# Fitting an antibody to (+)-neomenthol dehydrogenase

This site on a fabid (+)-neomenthol dehydrogenase mixes charged and aromatic side chains across a loop and a helix end. A binder, here an antibody Fv, must cover the rings while compensating any charges it buries. All structures and outcomes are computed, and none has been tested experimentally.

Target: MHRWGSKETVVVVTGGNRGIGFEICRQLAGHGVTVVLTSRDESVGVESAKVLQEGGLMEVACHQLDILDPSSINQFADWLKENYGGLDILVSF

Starting design: VH: EVQLQQFGAELVKPGASVKISCKASGYIFDRGIMDWVKQSHGKSLEWIGDINIRRDEIVYNQKFKGKATLTVDKSSSTAYMELRSLTSEDTAIYYCARELRLYITHWGQGTSVTVSS VL: DIVMTQSPSSLSVSAGEKVTMSCKSSQSLYNDDDDEDFLAWYQQKPGQPPKLLISGGTNRESGVPDRFTGSGSGTDFTLTISSVQAEDLAVYYCQNNFDYPLTFGAGTKLELK

Co-folded model of the target and the binder:
């Protein structure tokens, strides 16, 4: 495989802390996709990511995101750019 | 903010080795790849190699195999490059540089290595 | 190894003038799957490290003024500065990001008259 074939796909999931969002995070990360789990409540997101990490999905990261709060969105966007270089796919509910 | 801190200068003797450090801050250290780049006097830029910190995977430019050794210390968020068997042709500025999504996004200030005659 | 050839080696222009500089690769940097040319442009001001200006041949990095435009594809790329300012004095490098080893052009030095 050439270098360009190793380009990382970054998926961001809103509401990834429970329900369908959590299961999407689990299944995508289980297929080796780079997943950023987000939740409105930081502590709940951290716990949800920890469950996935303890299940062997160590690469799953989390961050606070409230899609109704411009300040939260800006902070997340900056963090995402700095740590992941952006995103390829947004899964939003 | 992403920062890559390097020391500014090293004066070394021919035949010796030098180990250059690059301390990273402002991002998750094992998110991304650390590249090393040589800049010879007069502007030439040469890619030495990179290290995928999370996977512990290293790729060297064939030209620098045996000359450069790349390592990391995850606990201190520091990348290292050791240059061995130094000659006057190794006199240059050496940059560490952070790569995300296949592009170098941030550069350290560089370490000037001078090999004395 | 992919050879990156930049021209001219230097340019001397007045402030406010339009500048173009060329970067040619010895093989295509385009990948069909990603629909992307893996070409970067860097600016290096005196005494400073390089700074990423353009990724993907055309994508300006955050904070880069819109007077900088990357264009071209495949093997032929151009960096354009629509109205040169004093702070644009630098050497500009292109870089192959398509395959190993990563390679740079020799640079184009921009000077003001």
């Amino acid at each position: 495989m050439h270098r360009w074939g190793s380009k990382e796909t970054v998926v961001v999931v809103t509401g990834g802390n429970r329900g369908i969002g959590f299961e999407i995070c689990r299944q995508l990360a289980g297929h080796g996709v780079t997943v950023v789990l987000t939740s409105r409540d930081e502590s709940v997101g951290v716990e949800s990511a920890k469950v996935l990490q303890e299940g062997g999905l160590m690469e799953v990261a989390c961050h606070q995101l409230d899609i109704l709060d411009p300040s939260s969105i800006n902070q997340f966007a900056d963090w995402l750019k700095e740590n992941y270089g952006g995103l390829d796919i947004l899964v939003s509910f | 903010e992403v920062q890559l801190q390097q020391f500014g200068a090293e004066l070394v003797k021919p035949g010796a080795s030098v180990k250059i450090s690059c301390k990273a801050s402002g991002y998750i250290f094992d998110r991304g790849i650390m590249d090393w780049v040589k800049q010879s006097h007069g502007k030439s830029l040469e890619w030495i190699g990179d290290i995928n910190i999370r996977r512990d995977e290293i790729v060297y430019n064939q030209k620098f195999k045996g000359k450069a050794t790349l390592t990391v210390d995850k606990s201190s968020s520091t990348a290292y490059m050791e240059l061995r068997s130094l000659t006057s042709e190794d006199t240059a500025i050496y940059y560490c540089a952070r790569e995300l999504r296949l592009y170098i996004t941030h550069w350290g200030q560089g370490t000037s290595v001078t090999v004395s005659s | 190894d992919i050879v990156m050839t930049q021209s001219p080696s230097s340019l001397s222009v007045s402030a406010g003038e339009k500048v173009t500089m060329s970067c040619k690769s010895s093989q295509s940097l385009y990948n069909d799957d990603d629909d992307e040319d893996f070409l970067a442009w860097y600016q290096q001001k005196p005494g400073q490290p390089p700074k990423l200006l353009i990724s993907g041949g055309t994508n300006r990095e955050s904070g880069v003024p819109d007077r900088f435009t990357g264009s071209g594809s495949g093997t032929d790329f151009t960096l354009t500065i629509s109205s040169v300012q004093a702070e644009d004095l630098a050497v500009y490098y292109c870089q192959n990001n398509f395959d190993y080893p990563l390679t740079f052009g020799a640079g184009t030095k921009l000077e003001l008259k």

Numbering is sequential along each chain. Each candidate modifies the best design so far and is compared with it.

## Heavy-chain R31->Y and L100->S

Does this candidate bind better or worse?

Prediction: Far worse. Heavy-chain R31 originally pairs with target E8 and touches N83 and Y84, while L100 covers target N83 through G85. The candidate cannot be placed reliably, so neither replacement can be singled out.

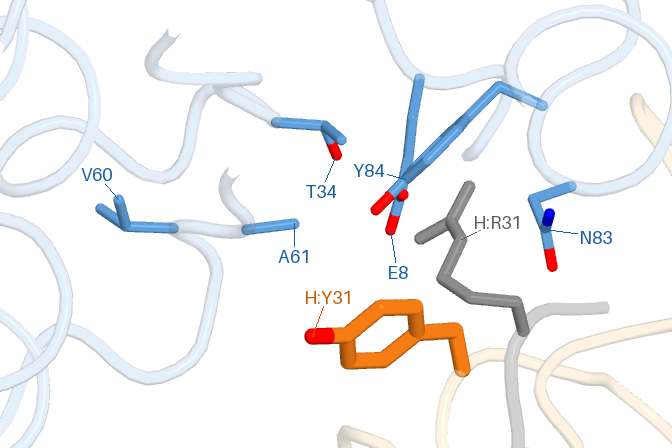
Heavy-chain R31->Y near target E8 and Y84, with the old side chain gray, the new orange and target residues blue. In every panel, a dashed line is a polar contact in that particular model; only those that persist from model to model count as bonds in the text.

## Heavy-chain R101->Y and L102->W, light-chain E36->W and Y100->S

How do these replacements affect binding?

Prediction: Negatively, most likely. The new heavy-chain rings reach target W4 and K7, but the pose shifts. Light-chain W36 loses the salt bridge to target K7, and S100 only grazes R3. The added aromatic contact apparently fails to compensate.

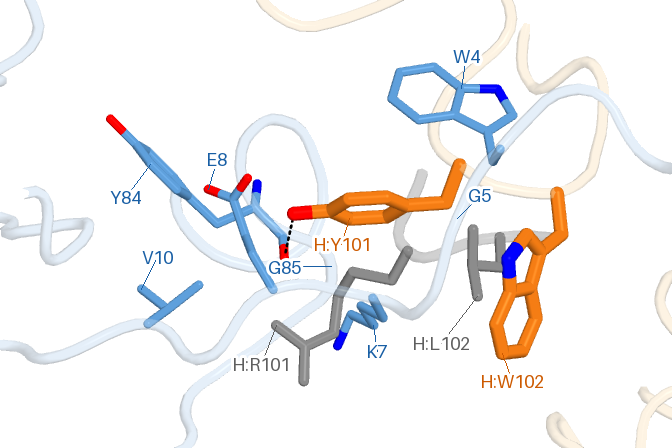
Heavy-chain R101->Y and L102->W near target W4, K7 and Y84.

## Light-chain F98->Y

Is the effect on affinity positive, negative or null?

Prediction: Essentially null. Tyrosine keeps the ring against target W4 and adds a hydrogen bond, which may merely replace one with water.

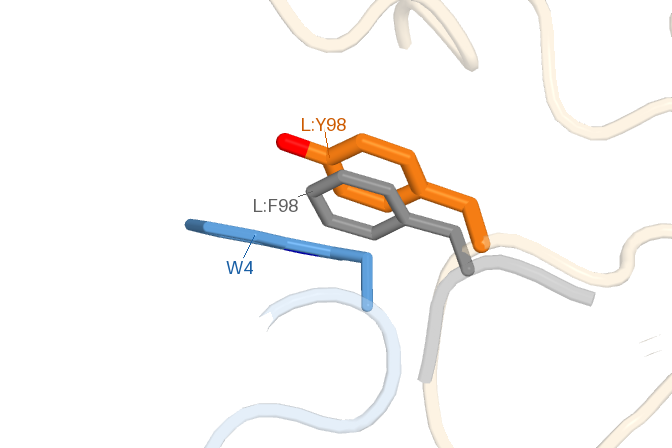
Light-chain F98->Y beside target W4.

## Heavy-chain R31->H and light-chain Y100->G

Does this pair disrupt association?

Prediction: No, association is about unchanged. Histidine gives up the salt bridge to target E8 but contacts E59 and Y84, and glycine leaves target R3. Heavy-chain R55 now pairs with target E8, possibly offsetting the losses.

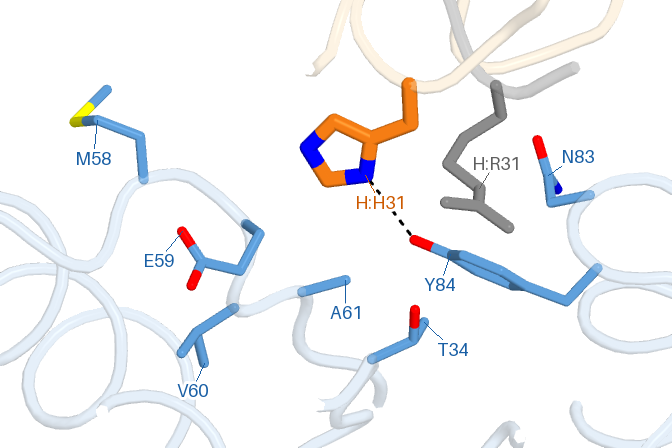
Heavy-chain R31->H near target E59 and Y84.

## Light-chain F98->L

Would this candidate bind more or less tightly?

Prediction: About the same. Leucine loses the contact with target W4, while light-chain D34 gains one with K7. A ring here seems dispensable in this design.

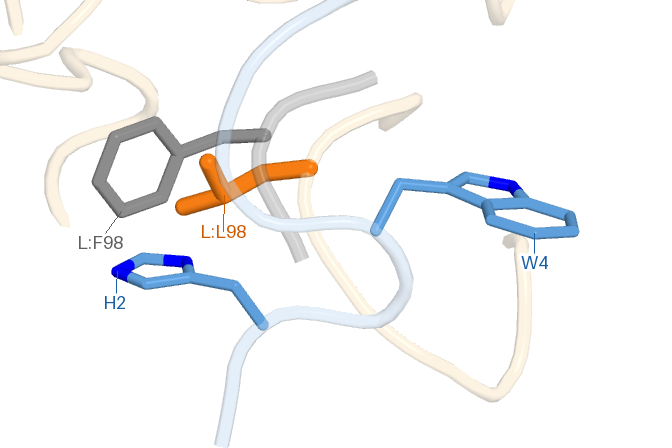
Light-chain F98->L near target H2 and W4.

## Light-chain N97->E

What is the impact on binding?

Prediction: Probably negligible. Glutamate retains the backbone hydrogen bond to target R3 and adds a salt bridge. That arginine already pairs with heavy-chain E99, so another acid may offer little.

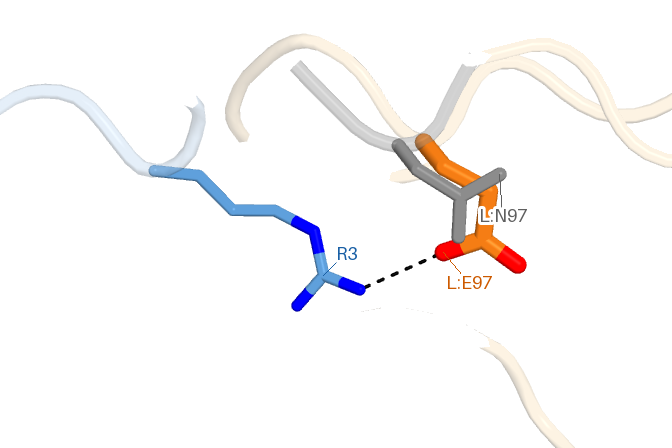
Light-chain N97->E beside target R3.

## Heavy-chain R101->Q

Does affinity rise, fall or hold?

Prediction: It rises, making this the best design so far. In CDR-H3, arginine touches target G85 and pairs with D88. Glutamine instead lies against target K7 and E8 and hydrogen-bonds to the backbones of E8 and Y84. A neutral amide plausibly suits these backbone groups while avoiding repulsion from the lysine. Heavy-chain D50 also gains a salt bridge to target R3.

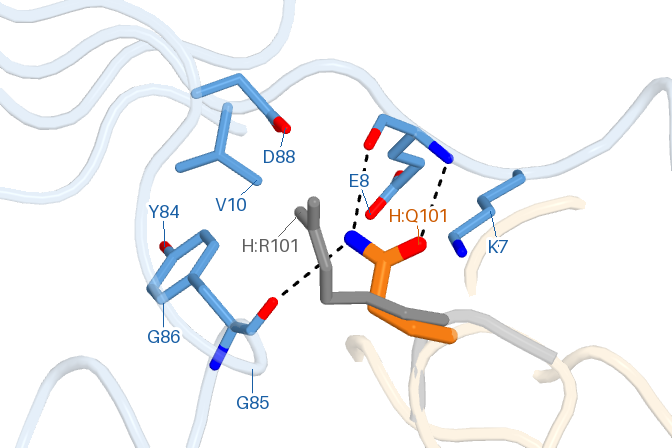
Heavy-chain R101->Q among target K7, E8, Y84 and D88.

## Heavy-chain I28->P

Is association disrupted?

Prediction: Yes, severely. This CDR-H1 isoleucine rests against target W79 and N83, with a backbone hydrogen bond to N83. Proline hardly reaches N83, and salt bridges to target R3 and E8 disappear elsewhere. Its rigid ring and missing backbone NH are likely causes.

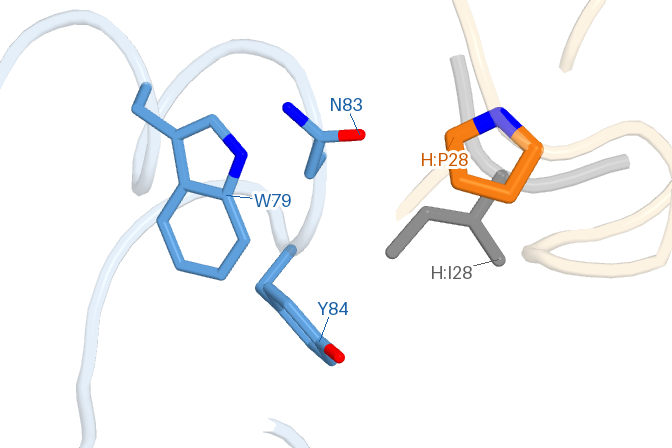
Heavy-chain I28->P near target W79, N83 and Y84.

## Light-chain F38->Y

Does binding improve or drop?

Prediction: Neither, it is about the same. Phenylalanine touches target W4 and K7, and tyrosine keeps only W4. Heavy-chain D50 also loses target R3, suggesting that neither lost contact is crucial.

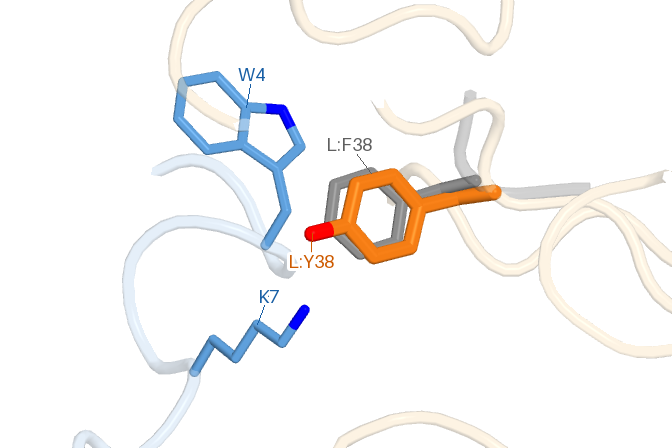
Light-chain F38->Y near target W4 and K7.

## Heavy-chain R31->Y and light-chain D99->I

How would you describe the impact on binding?

Prediction: Most likely negative. Tyrosine stays against target Y84 but trades the E8 salt bridge for contacts with M58 and E59. Isoleucine exchanges a hydrogen bond to the target R3 backbone for contact with M1 and H2. Either polar loss could contribute.

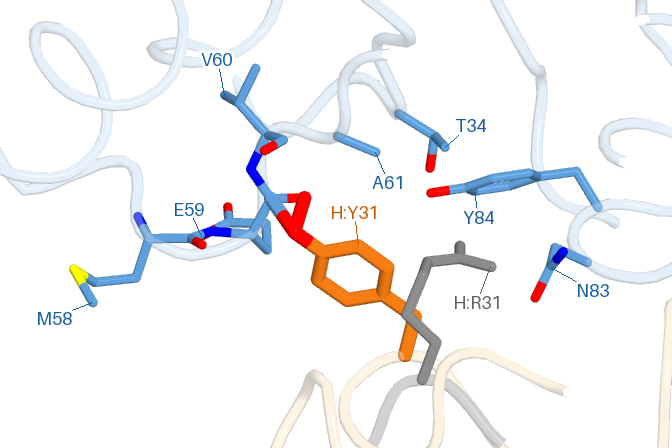
Heavy-chain R31->Y near target M58, E59 and Y84.

## Heavy-chain I33->V, light-chain N31->Y, N97->Q and F98->Y

Is the effect on affinity positive, negative or null?

Prediction: Positive, and all four carry forward. Light-chain Y31 extends its position's contact from target W4 to G5, Q97 adds a hydrogen bond to R3, and Y98 bonds backbone to backbone with W4. Heavy-chain position 33 stays off the target. A closer fit to this loop may explain the gain, but no single replacement earns the credit, and F98->Y alone made little difference earlier.

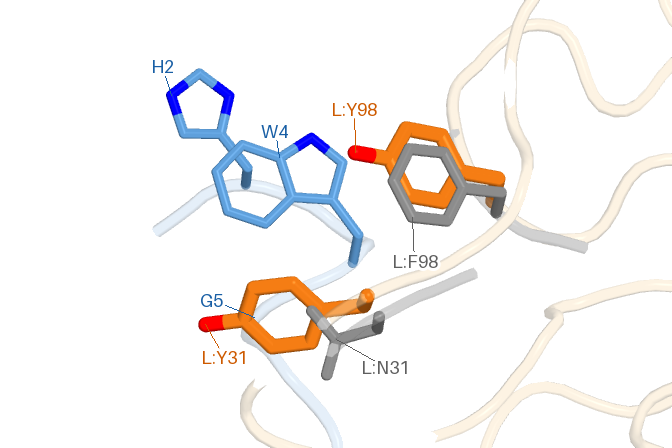
Light-chain F98->Y and N31->Y near target H2, W4 and G5.

## Heavy-chain L102->V, light-chain F38->G, S62->N and L102->Y

Do these replacements disrupt association?

Prediction: Yes, badly. Both leucines lose target R3, and the valine's backbone bonds to S6 instead. Light-chain positions 38 and 62 have little target contact before or after. Light-chain Y98 also loses its backbone bond to target W4, suggesting that the loop is seated less well.

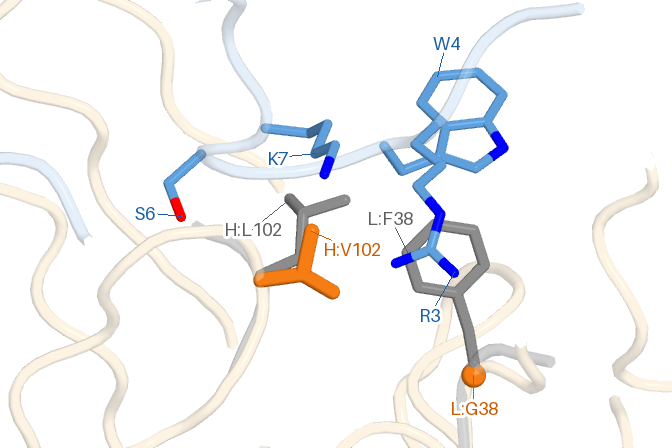
Heavy-chain L102->V and light-chain F38->G near target R3, W4, S6 and K7.

## Heavy-chain Y27->T, R31->S, L100->Q and Q101->L

Is binding stronger or weaker?

Prediction: Much weaker. No dependable binding arrangement emerges. Heavy-chain Y27 only brushes the target, but the other three original residues all contact Y84, and leucine cannot make glutamine's side-chain hydrogen bonds. Disturbing this cluster is a plausible cause.

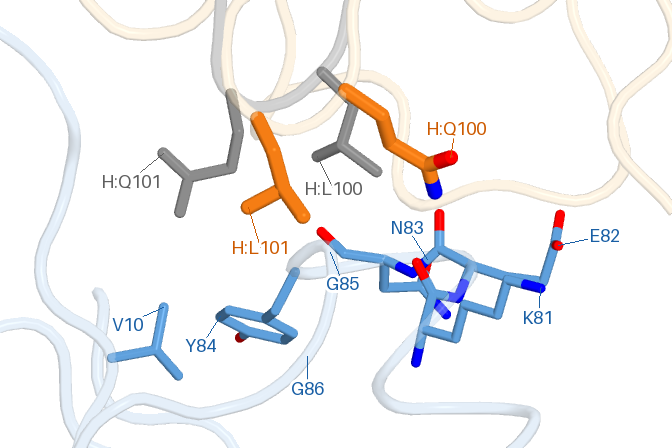
Heavy-chain Q101->L and L100->Q, laid onto the earlier design's pose, near target N83, Y84 and G85.

## Heavy-chain I53->L and light-chain D32->E

What does this pair do to binding?

Prediction: It most likely helps, and both carry forward. Neither position holds a lasting target contact, before or after. Nearby in CDR-H2, heavy-chain R54 gains contact with target E8, and E57 with M1. The effect appears indirect, and the contacts do not reveal its cause.

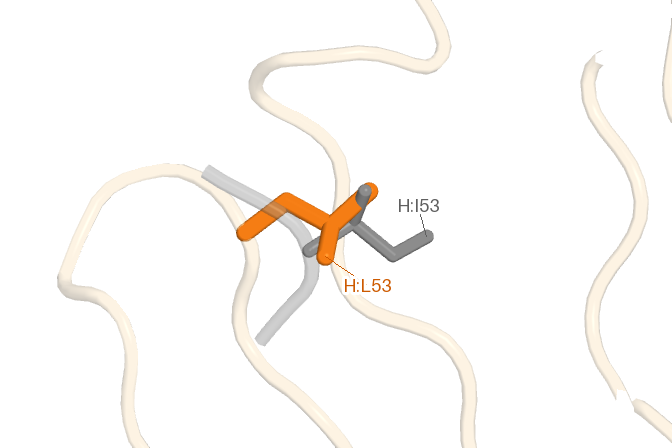
Heavy-chain I53->L, with no target residue close enough to draw.

## Heavy-chain R54->E and light-chain D34->Y

Which way does affinity move?

Prediction: Sharply down. The arginine's salt bridge to target E8 becomes a close encounter between two acids. Tyrosine keeps target K7 and adds W4, but light-chain Y98 loses its backbone bond to W4. Repulsion is the likeliest explanation, though it is not isolated.

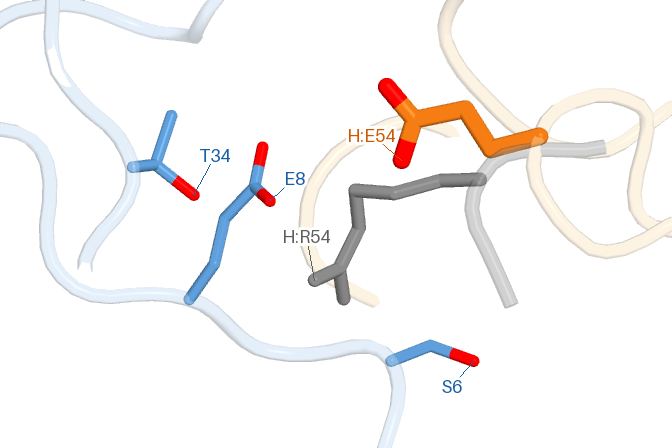
Heavy-chain R54->E near target S6, E8 and T34.

## Heavy-chain E99->D

Does this replacement disrupt association?

Prediction: Yes, association weakens. Both acids form a salt bridge with target R3, so the contacts leave this unexplained. The shorter aspartate may reach it with poorer geometry.

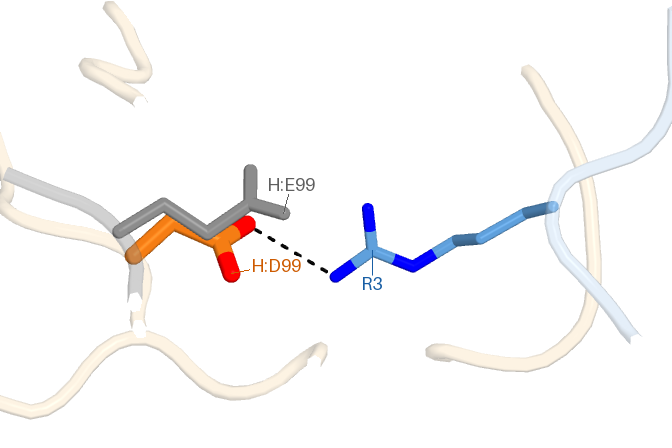
Heavy-chain E99->D beside target R3.

## What this target wants

The overall best design carries heavy-chain I33->V, I53->L and R101->Q with light-chain N31->Y, D32->E, N97->Q and F98->Y. It is predicted to bind far better than the starting design, with a confidently modelled interface.

Final design: VH: EVQLQQFGAELVKPGASVKISCKASGYIFDRGVMDWVKQSHGKSLEWIGDINLRRDEIVYNQKFKGKATLTVDKSSSTAYMELRSLTSEDTAIYYCARELQLYITHWGQGTSVTVSS VL: DIVMTQSPSSLSVSAGEKVTMSCKSSQSLYYEDDDEDFLAWYQQKPGQPPKLLISGGTNRESGVPDRFTGSGSGTDFTLTISSVQAEDLAVYYCQNQYDYPLTFGAGTKLELK

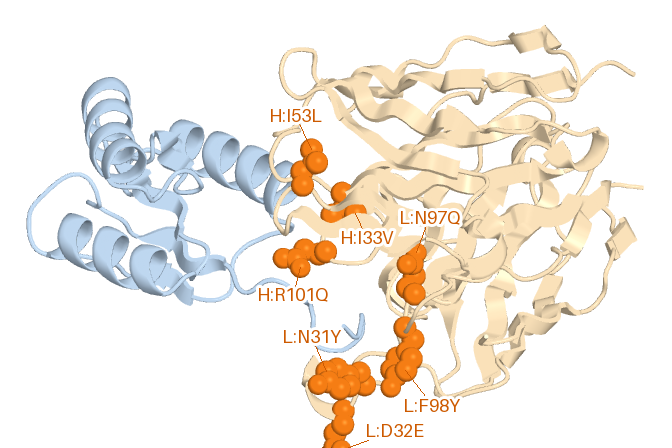
The final complex, with the target pale blue, the binder pale orange and side chains that differ from the start as orange spheres.

The predictions favor surrounding target R3 with glutamate at heavy-chain 99, leucine at position 102 of both chains, and hydrogen bonds from light-chain Q97 and D99. Light-chain tyrosines 31 and 98 cover target W4, and E36 pairs with K7, though their separate contributions are uncertain.

Around target E8, N83 and Y84, they favor the heavy chain's basic R31 and R54, hydrophobic I28 and L100, and especially the neutral, polar Q101.

They argue against proline at heavy-chain 28, a shorter acid at heavy-chain 99 and, less conclusively, an acid facing target E8 or several simultaneous replacements around target Y84.